# A Three-Helix Binder on an Aromatic Groove

One tryptophan stands out in this site, the only one among the residues the binder covers. Around it lie phenylalanines, tyrosines, leucines and small glycines, with a few charged residues at the edges. The target is a Rap1a immunity protein domain-containing protein from Alphaproteobacteria, and the binder is a minibinder of 77 residues. Every structure and every change in affinity below is the output of a structure prediction model; none was measured at the bench.

Target sequence: MVLAVALALAAALPARAQGPGDPFQAETVAAMQALCTADQGTADGKYAVGFCYGWIEGLGQFYQELLTDKRFDFPRVICAGRELSREEVRSQFVDWARRHPADAGRPALAGIVDAMKEEYPCR

Starting binder sequence: DEKKKKMIELIELGANILKRAIKEAKKKIKDDKTKKEPKIEDFGFAKAILQFLSSFSSDGFSREEIEEKLRKKVFNN

Co-folded model of the target and the binder:
């Protein structure tokens, strides 16, 4: 199946042509920012933004499943009060990353969680 | 021990999410004129699931063990 085959380790390349790296390897905030901001007027940019959208959707679905599954008692840490589109999340993550250059090397998951907590605090 | 039990349940959750996403992707490939290639969004989705699971790696499993168990549950049944 395609997931395992497509996951071969690639050399770290800029987002412009090599959007999906090894999906088992952690991506940085900078790497995902580059994918999420690629120029959609080009085929490479559409590819990169597509990866970004899928990433956002996957994070959202896993988080939602954790929140609703009683086995995990997972805390709600992002309080939007409504369903968010993948485009809203992409825009908010990109804006956050631009304001936080010191976080460029952090794991992308940690960064997007901080971005969403800042935008949608629970207090 | 309890941490390992919870991590197994998390891997199961992630695997079930991925299996559903693959099933939906296969349906879309049947309807798509461009052939059998999965869409790039599916790879981004898979990346997110793995990253989320890997964030729990200190809970009794190494990152490599999580990746291997996930791959087995999704692909090898």
């Amino acid at each position: 199946m395609v997931l395992a085959v497509a996951l071969a380790l690639a050399a770290a390349l800029p987002a412009r042509a090599q959007g999906p790296g090894d999906p088992f390897q952690a991506e940085t905030v900078a790497a995902m920012q580059a994918l999420c901001t690629a120029d959609q007027g080009t085929a490479d940019g559409k590819y990169a933004v597509g990866f970004c959208y899928g990433w956002i959707e996957g994070l959202g679905q896993f988080y939602q499943e954790l929140l609703t599954d009683k086995r995990f008692d997972f805390p709600r840490v992002i309080c939007a009060g409504r369903e968010l589109s993948r485009e809203e999340v992409r825009s908010q993550f990109v804006d956050w990353a631009r304001r936080h250059p010191a976080d460029a090397g952090r794991p992308a998951l940690a960064g997007i969680v901080d971005a969403m907590k800042e935008e949608y605090p629970c207090r | 021990d309890e941490k390992k039990k919870k991590m197994i349940e998390l891997i199961e959750l992630g695997a079930n999410i991925l299996k559903r996403a693959i099933k939906e992707a296969k349906k879309k490939i049947k309807d798509d004129k461009t052939k059998k290639e999965p869409k790039i969004e599916d790879f981004g989705f898979a990346k997110a699931i793995l990253q989320f699971l890997s964030s729990f790696s200190s809970d009794g499993f190494s990152r490599e063990e999580i990746e291997e168990k996930l791959r087995k549950k999704v692909f090898n049944n």

The tryptophan is W55 of the target. In the starting model, the binder's helix 2 lay along it, with A48 packed on W55, G58 and L59, and Q51 hydrogen-bonded to W55. Helix 1 covered the target's F62, E65, L66 and F72, while helix 3 touched the edge near F24. Each mutant below was built on the current lead, the best design so far.

## 1. I17N + R63Y

I17, in helix 1, packed on the target's Q61, F62 and E65. R63, in helix 3, used its side chain to hydrogen-bond the backbone of F24 and also packed on Q25.

Predicted affinity fell sharply, and the lead stayed as it was. N17 kept only E65, while Y63 bonded to the backbone of F24 and A26. The pose shifted, bringing the binder's E67 close to the like-charged D22 of the target. A likely reason is that polar asparagine was a poor substitute for isoleucine beside F62.

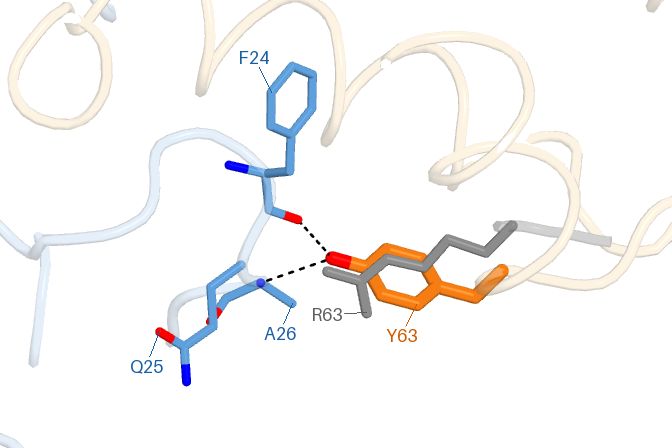
R63Y near the target's F24, Q25 and A26, with the old side chain in gray, the new one in orange and the target's residues in blue. The close-ups each come from a single predicted structure, whose polar contacts are dashed; a bond that most other predictions lack is treated as absent in the text.

## 2. F45L + A48L

Both residues sit in helix 2. F45 packed on the target's E57, G58 and Q61, and its backbone hydrogen-bonded that of G54. A48 lay against W55, G58 and L59.

The result was a sharp fall in predicted affinity, with no reliable pose to read contacts from. The lead was unchanged. Leucine is much bulkier than alanine, so crowding at position 48 may have contributed.

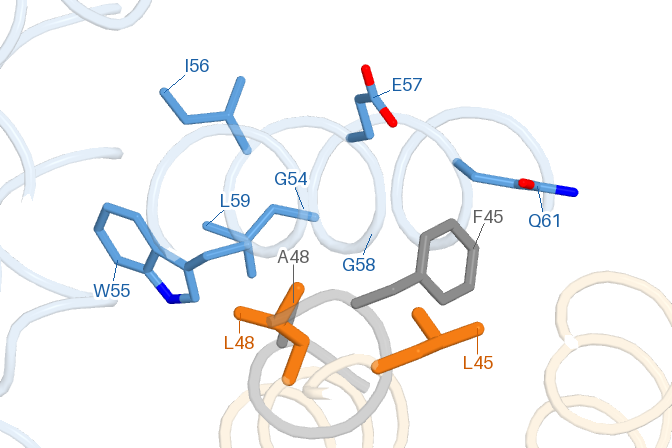
F45L and A48L laid onto the earlier design's pose, near the target's G54, W55, G58, L59 and Q61.

## 3. F45Q + K47I

F45 had the contacts just described. K47, also in helix 2, was busier: its side chain hydrogen-bonded the backbone of D22, P23 and Q25, formed a salt bridge with E27, and packed on P23, E27 and F51.

Predicted affinity rose, and both mutations were carried forward. Q45 kept the backbone bond to G54 and packed on G54 and G58. I47 gave up the polar contacts and kept F51. As the pose shifted, I40 lost its packing on Y47, G50 and F51. The contact changes alone do not explain the gain, though an oily side chain plausibly suits F51.

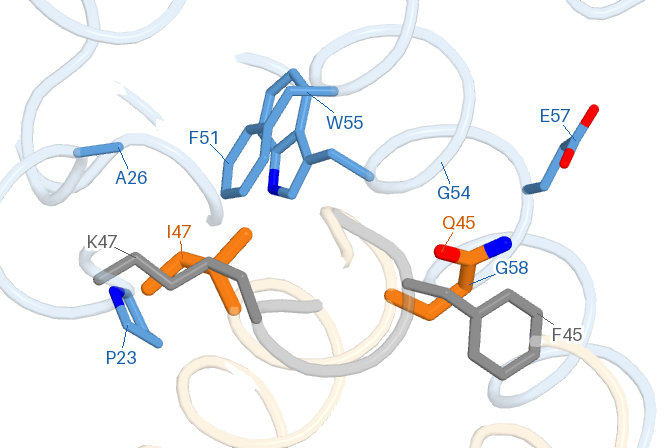
F45Q and K47I near the target's P23, F51, G54, E57 and G58.

## 4. L13K + G44F

L13 of the binder, in helix 1, packed on the target's F62, E65, L66 and F72. G44, in helix 2, only grazed F51, G54 and W55.

This mutant's predicted affinity dropped sharply and its pose could not be trusted, so the current lead stood. Lysine would have placed a charge among F62, L66 and F72, a plausible cost, but the effect of the bulky F44 cannot be separated from it.

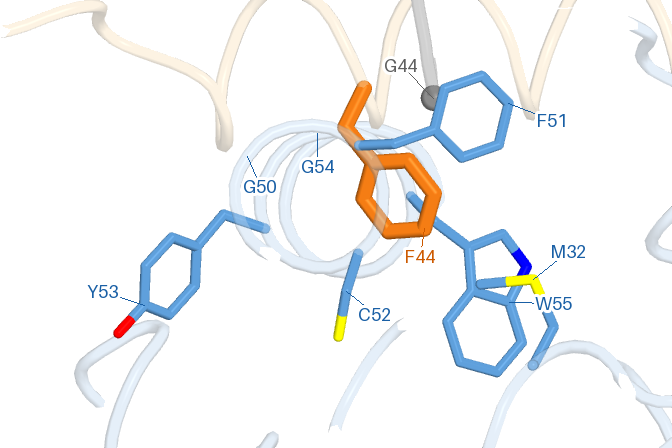
G44F laid onto the earlier design's pose, near the target's G50, F51, G54 and W55.

## 5. L10M + F43A

L10, in helix 1, packed on the target's F72. F43, in helix 2, made only slight contact with F51.

Predicted affinity rose again, and this pair joined the lead. M10 reached L66 as well as F72, and the small A43 packed on the target's L13 and F51. With a shift in pose, K36 gained contact with Y47, and I40 packed on Y47 and G50. Trimming position 43 may have let helix 2 sit closer, though the gain belongs to the pair.

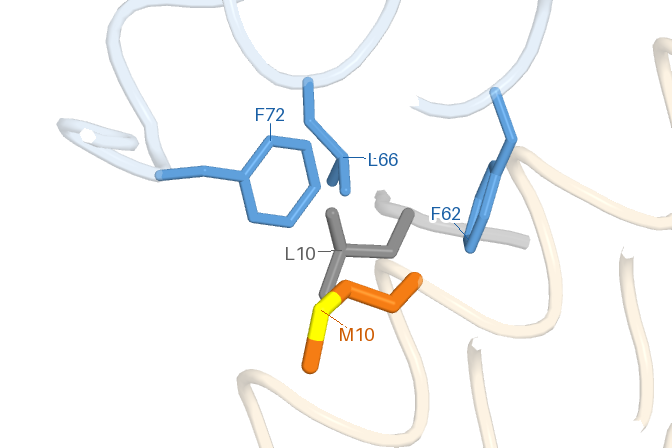
L10M near the target's F62, L66 and F72.

## 6. K39E + E41P

Both positions are in helix 2. K39 grazed the target's A4. E41 packed on G50 and formed a salt bridge with R86, although it also lay near the like-charged E57.

Predicted affinity fell, and neither mutation was kept. E39 and P41 had no steady target contact. Q45 gained a hydrogen bond to Q61, but K36 lost Y47 and I40 lost G50 and F51. Proline cannot replace the charge that E41 offered R86, which probably hurt.

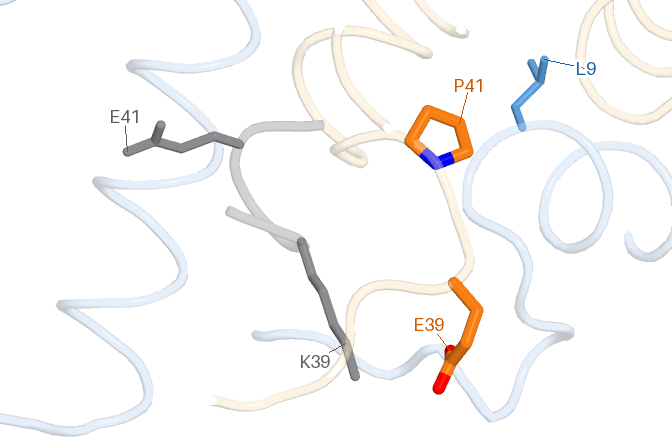
K39E and E41P near the target's L9, with the old binder laid onto the new pose.

## 7. G44A + F52Y

G44 still only skimmed F51, G54 and W55. F52, farther along helix 2, packed on the target's F62, Y63, L66 and F74.

Here predicted affinity fell sharply, leaving the lead in place. A44 packed on F51, G54 and W55, and Y52 gained L59 and L109 but lost F74. More contacts did not mean a better design. The added hydroxyl of tyrosine may have been unwelcome in such an oily setting.

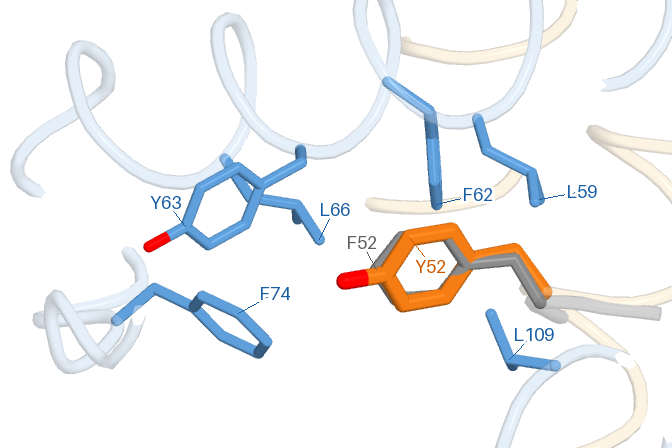
F52Y near the target's L59, F62, Y63, L66, F74 and L109.

## 8. K26R + L53F

K26, in helix 1, had no steady target contact. L53, in helix 2, packed on F62.

Predicted affinity fell sharply, the pose was unreliable, and the lead did not change. Since K26R preserved charge at a position away from the target, the larger ring at position 53 is the likelier problem, but this is only an inference.

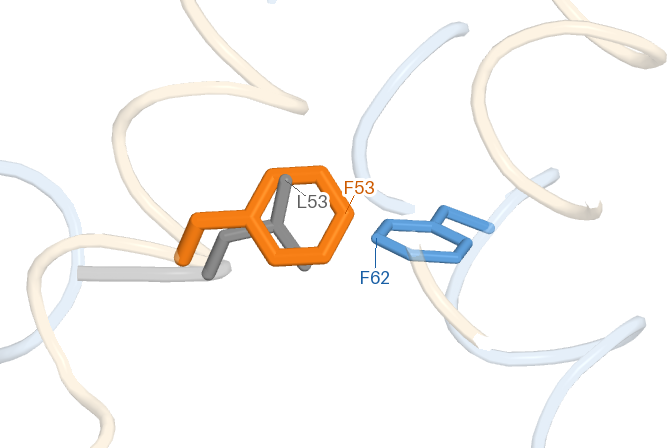
L53F near the target's F62.

## 9. R20Q + L53E

R20, in helix 1, formed a salt bridge with the target's E65. L53 packed on F62, as before.

Again came a sharp fall in predicted affinity without a dependable pose, and the lead remained. Glutamine has no charge to pair with E65, and glutamate is a poor match for F62; the mutant cannot say which mattered more.

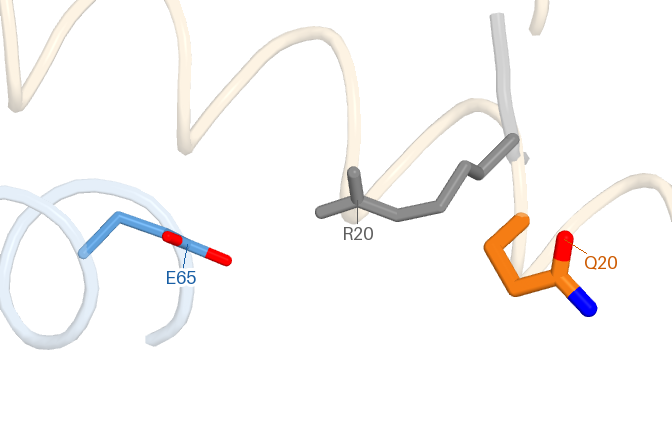
R20Q laid onto the earlier design's pose, near the target's E65.

## 10. I40E + F56A

I40, in helix 2, packed on Y47, G50 and F51. F56, near the end of that helix, packed on F74.

Predicted affinity fell, so both mutations were dropped. E40 still touched the same residues, but A56 had no steady contact and K36 lost Y47. The loss of aromatic packing on F74 is one plausible cause.

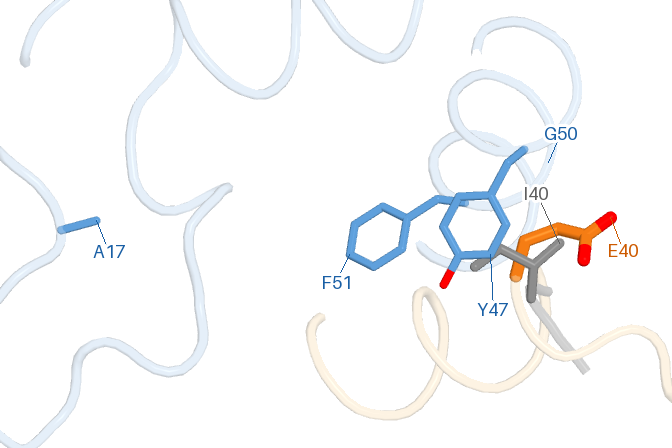
I40E near the target's Y47, G50 and F51.

## 11. E9T + A43V

E9, in helix 1, packed on the target's R71 and F72. A43, introduced earlier, packed on the target's L13 and F51.

The prediction was a sharp fall in affinity, and the lead held. T9 kept F72 but lost R71, and V43 kept only F51. The pose shifted, and the binder's own L13 lost F62, E65 and L66. Threonine lacks the negative charge that suits R71, which may be part of the reason.

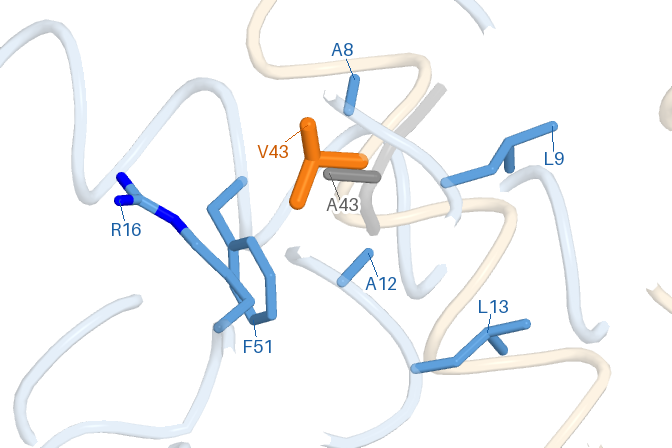
A43V near the target's A8, L9, A12, L13 and F51.

## 12. I40V + G44M

I40 packed on Y47, G50 and F51, and G44 brushed F51, G54 and W55.

Predicted affinity fell sharply; nothing was carried forward. V40 kept its predecessor's contacts, and M44 packed on F51, G54 and W55. Elsewhere, Q45 lost its backbone bond to G54, A43 lost F51 and K36 lost Y47. The bulk of methionine may have pushed helix 2 away from the target.

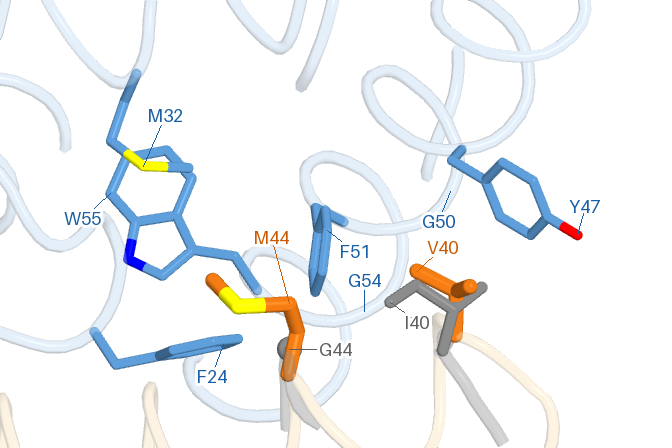
I40V and G44M near the target's Y47, G50, F51, G54 and W55.

## 13. K6I + E41P

K6, in helix 1, packed on F72. E41 again offered its packing on G50 and its salt bridge with R86.

Predicted affinity fell, and the lead was retained. I6 still packed on F72, whereas P41 had no steady contact. Q45 gained a bond to Q61, while K36 lost Y47 and I40 lost Y47 and F51. The missing charge opposite R86 is again a reasonable suspect.

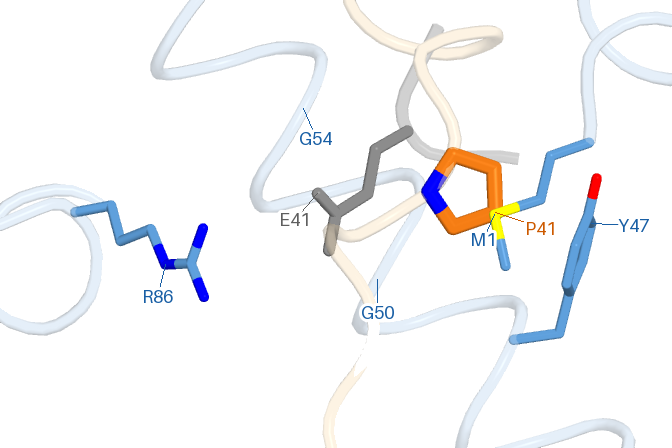
E41P near the target's Y47, G50, G54 and R86.

## 14. A43G + F52M

A43 packed on the target's L13 and F51; F52 packed on F62, Y63, L66 and F74.

Predicted affinity fell, and the lead was not replaced. G43 merely skimmed F51. M52 gained L59 and L109 but lost L66 and F74, and K36 lost Y47. Methionine is oily but not aromatic, which may make it a weaker partner for this ring-rich patch.

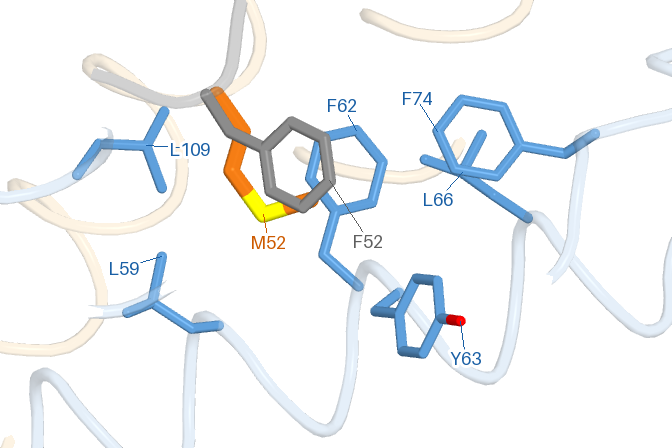
F52M near the target's L59, F62, Y63, L66, F74 and L109.

## 15. K39N + A43S

K39 made faint contact with A4, and A43 had the packing described above.

This mutant also showed a fall in predicted affinity, and the lead stayed put. N39 grazed A11 instead, and S43 kept F51 but lost the target's L13. Serine's hydroxyl probably suited these oily neighbors less well than alanine's methyl group.

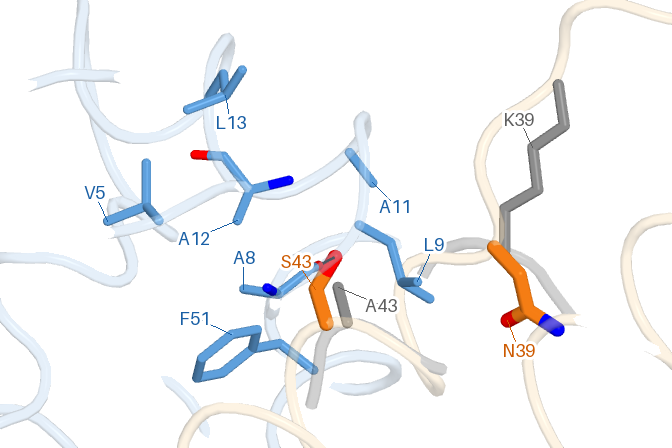
K39N and A43S near the target's A8, L9, A11, L13 and F51.

## 16. K6R + G14L

K6 packed on F72. G14, also in helix 1, came only lightly against F62.

Predicted affinity fell sharply, with no trustworthy pose, and the lead was kept. K6R preserved the charge, so the added bulk at position 14 is the more likely cause, though the two were not tested apart.

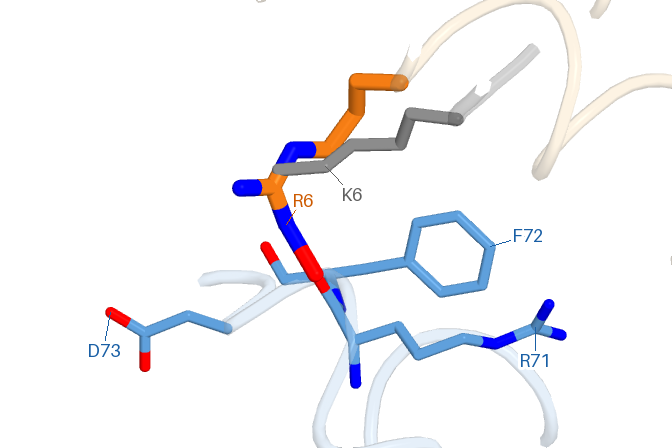
K6R near the target's R71, F72 and D73.

## 17. L13V + D42V

The binder's L13 packed on F62, E65, L66 and F72. D42, in helix 2, barely met the target's L9.

Predicted affinity rose, and both mutations entered the lead. V13 kept F62, E65 and F72 but gave up L66; V42 had no steady target contact. Q45 gained a hydrogen bond to Q61, and I40 lost G50. That new bond also appeared in mutants that fared worse, so it cannot explain the gain by itself. The contacts leave the cause open.

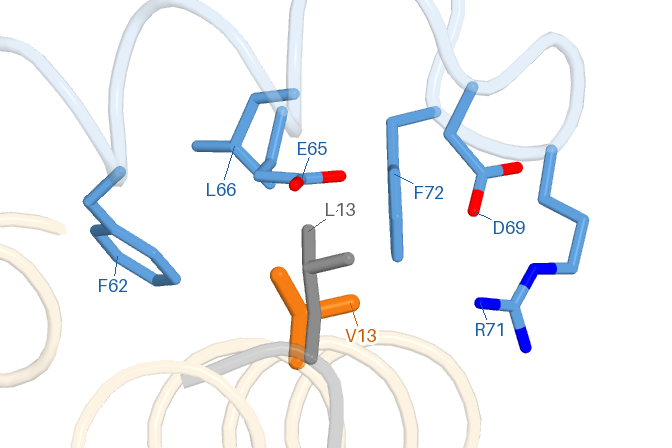
L13V near the target's F62, E65, L66 and F72.

## The final design

The last lead was the best overall. It carried L10M, L13V, D42V, F43A, F45Q and K47I, and its predicted affinity was far higher than that of the starting design.

Final binder sequence: DEKKKKMIEMIEVGANILKRAIKEAKKKIKDDKTKKEPKIEVAGQAIAILQFLSSFSSDGFSREEIEEKLRKKVFNN

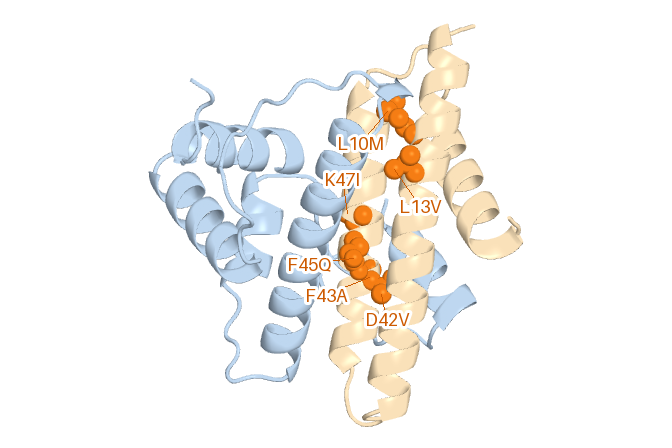
The whole final complex, with the target in pale blue, the binder in pale orange, and the side chains that differ from the start as orange spheres.

## What this target wants from a binder

The predictions favor an oily face on helix 1 against F62, L66 and F72 of the target. Methionine at position 10, valine at 13 and isoleucine at 17 filled that role in the final model. Lysine at 13 and asparagine at 17 both appeared in mutants that fared far worse.

Helix 2 carries most of the interface, and it seems to need close, well-fitted packing. Position 44 is best left as glycine: alanine, methionine and phenylalanine each came with a sharp fall, though always alongside another mutation. Alanine looks best at 43, where glycine, serine and valine all accompanied losses. Alanine at 48 suits the space beside W55. Isoleucine at 40 and 47, leucine at 53, and phenylalanine at 52 and 56 are the favored oily side chains. At 45, glutamine served well beside G54 and G58.

Charge belongs at the rim, opposite its partner: E9 near R71, R20 with E65, and E41 with R86. Proline at 41 came with a loss in both pairings tried. What to avoid, on these predictions, is extra bulk where the helices run close, and charge or added polarity against the aromatic patch. Because every mutant changed two positions, these remain leanings rather than proofs, and a longer list of contacts was no guarantee of a better prediction.